# Design review: a nanobody against a SelB winged-helix domain

This site posed the problem of covering leucine, isoleucine and tyrosine side chains, spread over helices and loops, while accommodating the charged and polar groups among them. The target was a clostridial protein containing the fourth winged-helix domain of elongation factor SelB.

Target sequence: MLKTRILEKNCYEEAKKLIYDYIKKNGSITAAQWRDLLNTSRKYAVALLENFDSIKLTKRIDDKRVLQD

Starting nanobody: QVQLVESGGGLVQTGDSLRLSCAASGRDGIIFAMGWFRQAPGKERELVAAISMIGGETYYADFAKGRFTISRDNAKNMLYLRMSSLKPEDTAVYYCAAPVLTLRGGKPSHEFYWGQGTQVTVSS

Co-folded model of the target and the binder:
């Protein structure tokens, strides 16, 4: 069955775009802000932030993440 | 795990309206989009409508345009389909569906979840 572009989007790439746009606008993001933005559990929100740190998209500074240069 | 449960189906007459609901439960994963599908007896399951959870962009199959409206309530984790001007050919089981992002061993994984369906029957 052919799915629409909306349902076929790469969710991981959408999450990367979402956090990038948020930090660009606001300077940083906390785990709580990220959890609420994703409407998910803290466990999954933090796990995804750790993934973003590992691929050098974000950098943890104290209780916040910023974009990594 | 994410669970999707549909409700609101029933027997109605041609020209009637119905509002279908889908409750998304479980916060183990991330939902970026949701959709409604339907399957009539002897036919393949077909997309009815979809909505992006991020920007609210919508898609409607040609048969649904002008008659059906997809919407969502993020605070309640609810997806809706308001169907108006119903016709006998809209008779089908309606399914809620969503792609879900999870992390398995720290790696992203995509899974597509389906509800169990709700029957809509439109009599002439």
């Amino acid at each position: 069955m052919l799915k629409t572009r909306i349902l076929e989007k790469n969710c991981y790439e959408e999450a990367k775009k979402l956090i990038y746009d948020y930090i660009k606008k606001n300077g940083s993001i906390t785990a709580a802000q990220w959890r609420d933005l994703l409407n998910t559990s803290r466990k999954y929100a933090v796990a995804l932030l750790e993934n973003f740190d590992s691929i050098k998209l974000t950098k943890r500074i104290d209780d916040k993440r910023v974009l990594q240069d | 795990q994410v669970q999707l449960v549909e409700s609101g189906g029933g027997l109605v007459q041609t020209g009637d309206s119905l509002r279908l609901s889908c409750a998304a439960s479980g916060r183990d994963g991330i939902i970026f989009a949701m959709g409604w599908f339907r399957q009539a007896p002897g036919k393949e399951r077909e997309l009815v409508a979809a909505i992006s959870m991020i920007g609210g962009e919508t898609y409607y199959a040609d048969f649904a345009k002008g008659r059906f409206t997809i919407s969502r309530d993020n605070a309640k984790n609810m997806l809706y389909l308001r169907m108006s001007s119903l016709k006998p050919e809209d008779t089908a089981v309606y399914y809620c569906a969503a792609p879900v992002l999870t992390l398995r061993g720290g790696k992203p994984s995509h899974e597509f979840y389906w509800g169990q369906g709700t029957q809509v029957t439109v009599s002439s």

All structures and outcomes here were predicted, not measured, and real binding may differ. Numbering is sequential along each chain and follows no antibody scheme. Target residues are labelled as such, and all others belong to the binder. Each candidate was made from the current lead, initially the starting nanobody.

## Candidate 1

F32I+I51L+L101E+L103I scored far below the starting design and had no reliable pose. In CDR1, F32 had covered target C11, E14, A15 and L38, while L101 in CDR3 had rested on target C11 and Y12. Burying a carboxylate in place of that leucine was plausibly costly, though its effect was not isolated.

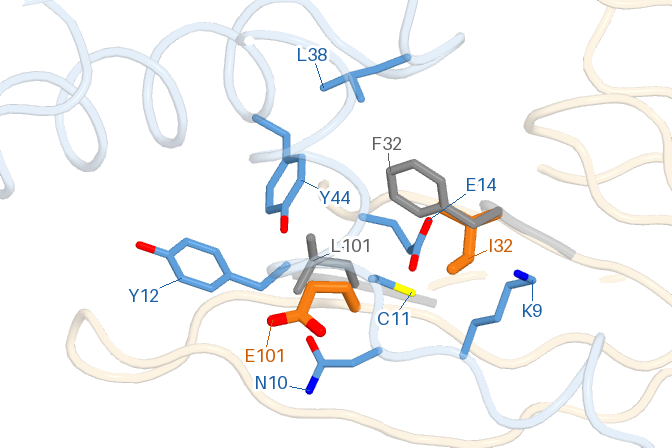
F32I and L101E near target C11, Y12, E14 and L38, with old side chains gray, new ones orange and target residues blue. The close-ups each come from a single predicted structure, whose polar contacts are dashed; the text follows the consensus of the predictions, so the two can differ.

## Candidate 2

G29E+F32N+A50F+I51L made the modelled interaction much weaker, leaving the binder's placement uncertain. Asparagine removed the broad nonpolar face of F32. Phenylalanine may also have been too large where A50, in CDR2, had fitted against target I6 and L7.

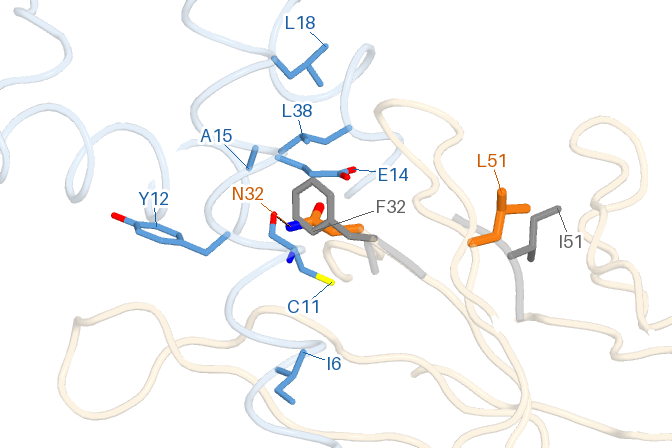
F32N and I51L with target I6, C11, E14, A15 and L38.

## Candidate 3

D28N+I30D+Y59F+L103I was a poorer predicted binder and yielded no dependable complex. I30 had lain against target L38 and T40, probably an unfavorable place for a charge. L103I moved a branch point in the side chain that had met target A47 and L48.

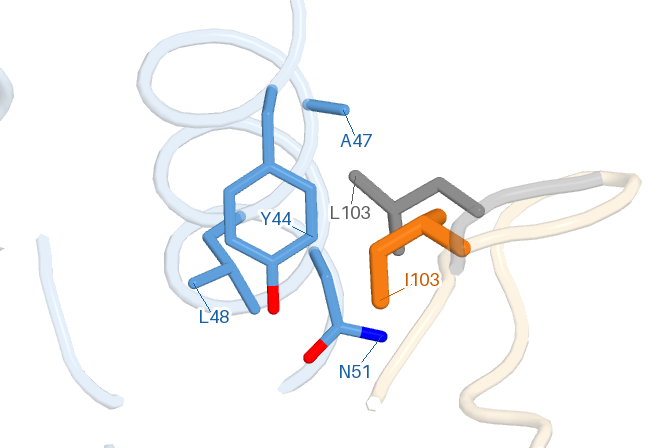
L103I beside target Y44, A47, L48 and N51.

## Candidate 4

G29D+F32M+I51R+F112N scored below the starting design. G29 had made a backbone hydrogen bond to target T40, while I51 and F112 had only grazed target I6 and L7, respectively. The new charges may have been poorly accommodated, but there was no trustworthy pose to check.

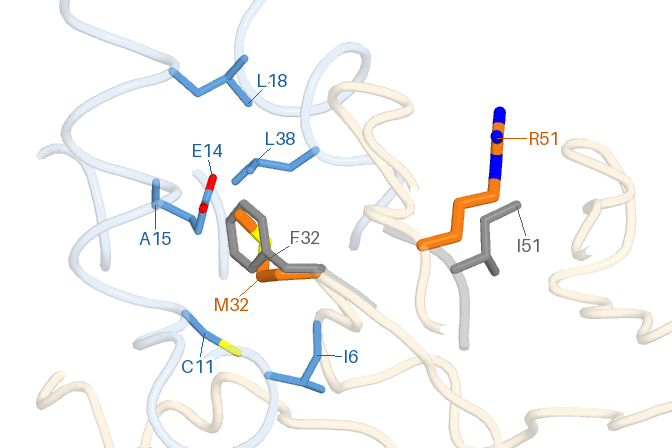
F32M and I51R with target I6, C11, E14 and A15.

## Candidate 5

With F32M+G55R, the modelled interaction got stronger, and this became the current lead. M32 kept the contacts with target C11, E14 and A15 but gave up target L38, while P99 gained target C11. Where glycine had made no consistent contact, R55 sat near the like charge of target K17. These contacts did not readily explain the gain.

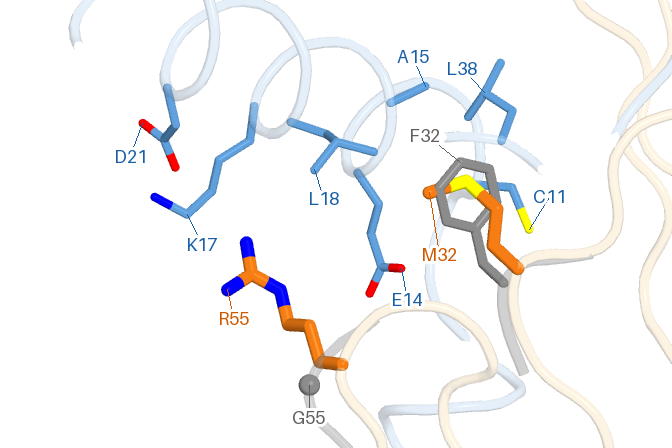
F32M and G55R near target C11, E14, K17 and D21.

## Candidate 6

G29Y+I51L scored below the current lead. Y29 kept the backbone bond to target T40, and L51 still only brushed target I6. Elsewhere, hydrogen bonds disappeared from framework N74 and N77 to target N39, and from G106 to target N51, suggesting a shift in how the binder sat.

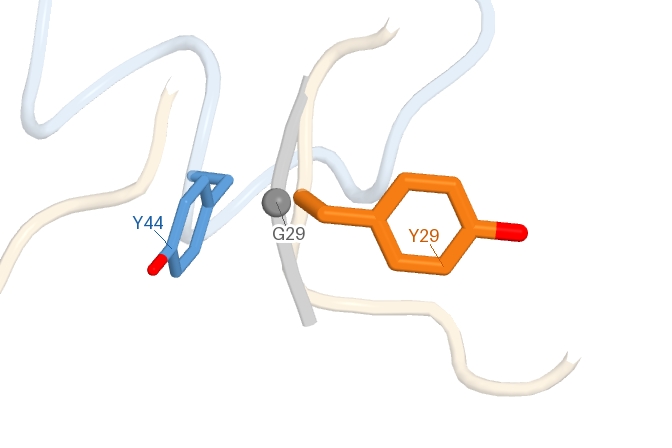
G29Y beside target Y44.

## Candidate 7

I30L+I54V+E57L+P99E gave a much poorer predicted binder. L30 held target L38 but lost target T40, and E99 held target C11 but lost target L7. V54 still met target L18, while L57 found no regular partner. Glutamate probably suited the nonpolar patch around position 99 badly.

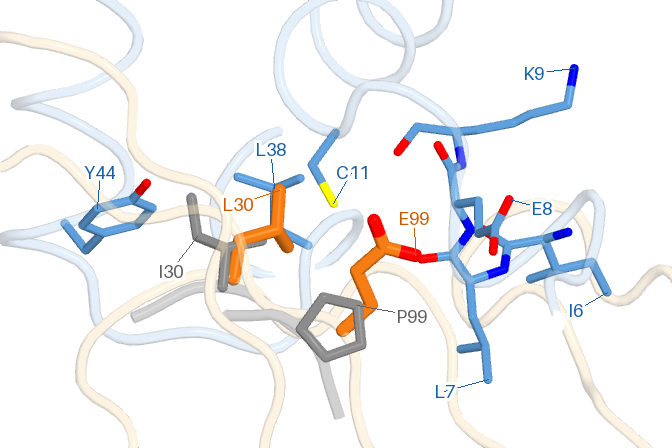
I30L and P99E with target L7, C11, L38 and Y44.

## Candidate 8

The modelled interaction became much weaker with D28Q+L101Y+L103V+K107R. The shorter V103 reached target A47 but no longer target L48. Y101 stayed on target C11 and Y12, yet H110 lost its packing and hydrogen bond with target C11, perhaps displaced by the larger ring. A50 also left target I6.

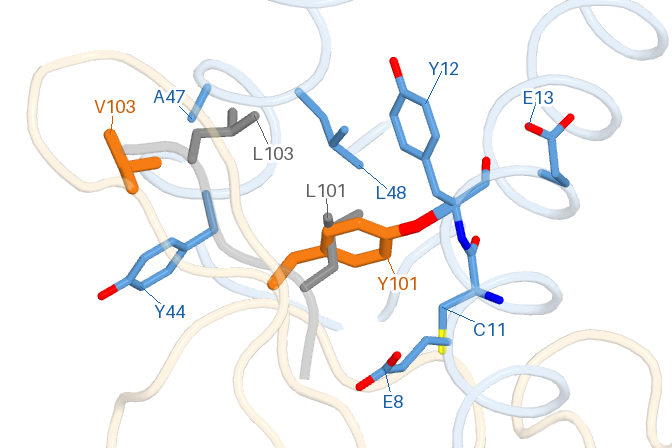
L101Y and L103V near target C11, Y12, A47 and L48.

## Candidate 9

A33I+P99L+K107L+F112V scored above the current lead and replaced it. I33 and L99 kept their predecessors' contacts, and both reached target K9. V112 and framework W114 settled against target L7, while L107 stayed off the interface. Fuller nonpolar coverage of this stretch may have outweighed the lost contacts of M32 with target E14 and A50 with target L7.

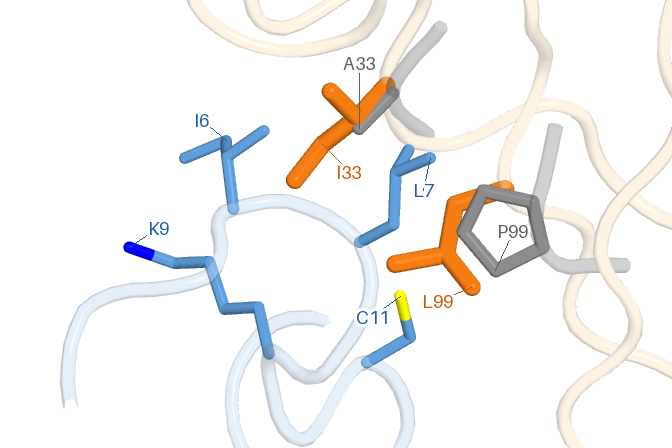
P99L and A33I with target I6, L7, K9 and C11.

## Candidate 10

D28I+I54W+L99I+V112W was a far poorer predicted binder. I28 could not keep the aspartate's hydrogen bond to target Y44. W54 added target L37, and W112 traded target L7 for target T4 and E8. Both I33 and I99 lost target K9, and F37 lost target L7. The bulky rings may have won new contacts at the expense of the existing fit.

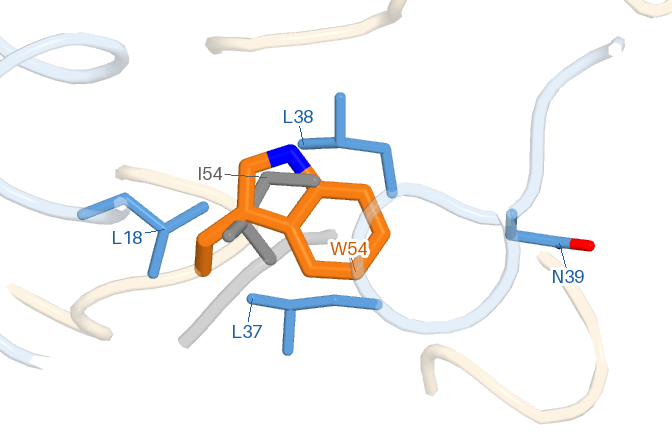
I54W beside target L18, L37, L38 and N39.

## Candidate 11

I30R+L103K weakened the modelled interaction greatly, and no reliable arrangement emerged. Both mutations put positive charges where aliphatic side chains had packed, I30 on target L38 and T40, and L103 on target A47 and L48. The cost of stripping water from those charges was a likely cause.

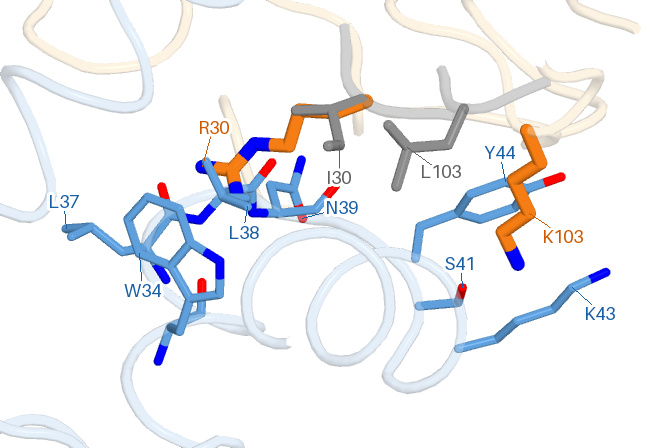
I30R and L103K, laid onto the current lead's pose, near target L38, K43 and Y44.

## Candidate 12

G29K+I30L+R55S+H110Y scored far below the current lead. In that lead, R55 had come to lie on target L18 and form a salt bridge with target D21; serine did neither. K29 lost the backbone bond to target T40, and L30 lost target L38. Y110 kept a hydrogen bond to the target backbone at Y12 but not at C11. Any of these losses could have contributed.

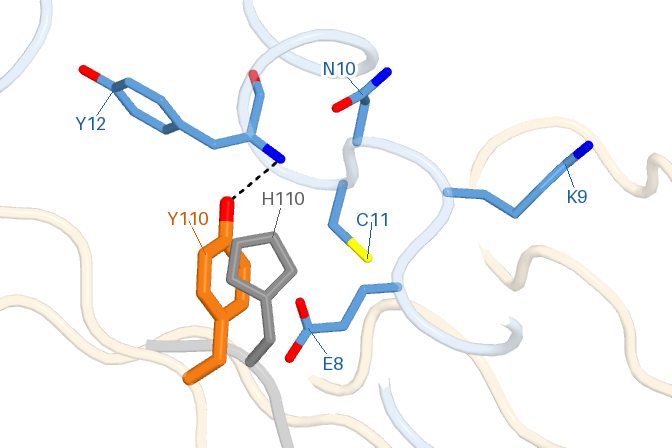
H110Y near target N10, C11 and Y12.

## Candidate 13

D28Q+I30W+L101F+L103Y produced a much poorer predicted binder, which could not be placed with confidence. Aromatic rings replaced the aliphatic side chains that had met target L38, Y12 and L48. This suggested that shape mattered as well as hydrophobicity.

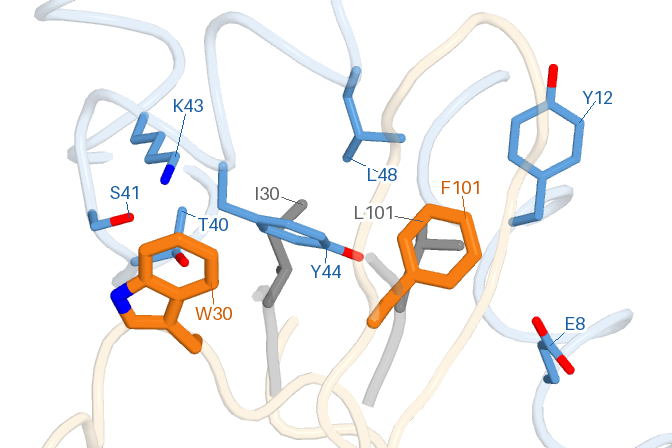
I30W and L101F with target Y12, T40, Y44 and L48.

## Candidate 14

With G29T+I33F+L101F+L103S, the modelled interaction got far weaker and its geometry was unresolved. Serine offered little nonpolar surface to target A47 and L48. The phenylalanines may have crowded the stretch from target I6 to Y12.

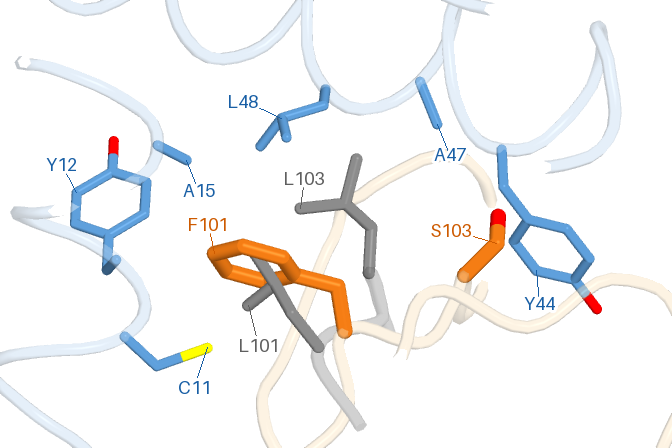
L101F and L103S near target C11, Y12, A47 and L48.

## Candidate 15

M32V+S109V+H110N+E111Y was a better predicted binder and became the current lead. V32 touched target C11 and E14, S52 gained a hydrogen bond to target E14, I30 reached target Y44, and F37 reached target I6. These additions may have offset the loss of H110's hydrogen bonds to the target backbone and of some packing by I33 and V112. V109 and Y111 made no lasting contact, and no single mutation could be credited.

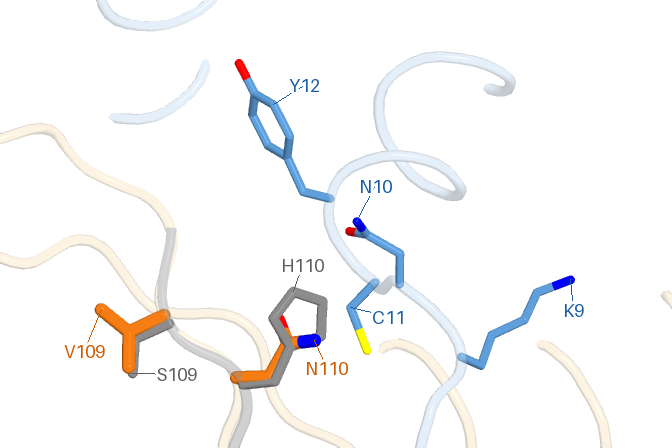
H110N and S109V with target K9, N10, C11 and Y12.

## Candidate 16

G29Y+R55I scored far below the current lead. R55 had stretched along target E14, K17 and L18, forming salt bridges with target E14 and D21, whereas isoleucine only skimmed target E14. Y29 kept its backbone bond to target T40. The lost charge pairing was a plausible cause, although G29Y had also appeared in the weaker candidate 6.

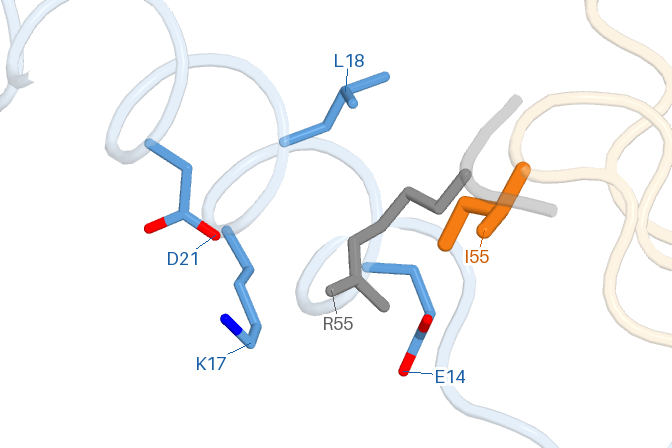
R55I beside target E14, K17, L18 and D21.

## What the target wants from a binder

Candidate 15 was the best design overall and scored far above the start, with a confidently predicted interface. It carried F32V+A33I+G55R+P99L+K107L+S109V+H110N+E111Y+F112V, accumulated from candidates 5, 9 and 15.

Final sequence: QVQLVESGGGLVQTGDSLRLSCAASGRDGIIVIMGWFRQAPGKERELVAAISMIRGETYYADFAKGRFTISRDNAKNMLYLRMSSLKPEDTAVYYCAALVLTLRGGLPVNYVYWGQGTQVTVSS

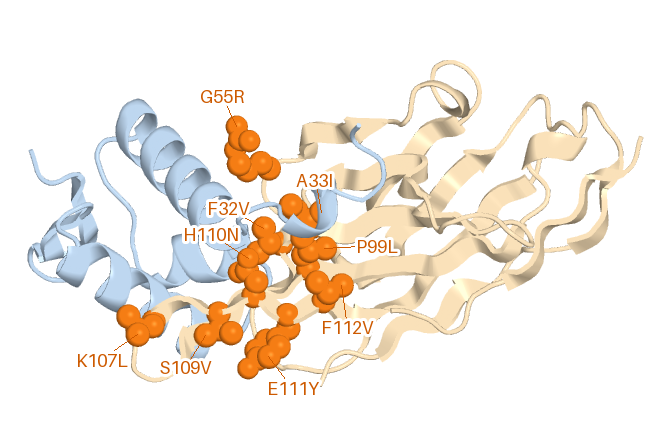
The whole final complex, with the target pale blue, the binder pale orange and side chains that differ from the start as orange spheres.

Mutations always came in groups, so preferences at single positions remain inferences. The predictions favored an interface carried by medium-sized aliphatic side chains: I30 on target L38 and Y44, I54 on target L18, L101 on target C11 and Y12, and L103 on target A47 and L48. V32, I33 and L99 covered the stretch from target L7 to E14, supported by framework F37 and W114.

Around that core, the predictions favored arginine at 55, between target E14 and D21, and glycine at 29, with its backbone bonded to target T40. The best design also had hydrogen bonds from D28 to target Y44, S52 to target E14, N74 and N77 to target N39, and G106 to target N51.

They disfavored combinations that put charges at 30, 99, 101 or 103, placed aromatic rings at 30, 33, 50, 54, 101 or 103, shortened L103, or replaced G29 or R55. Even swaps between leucine and isoleucine appeared only in poorer predicted binders.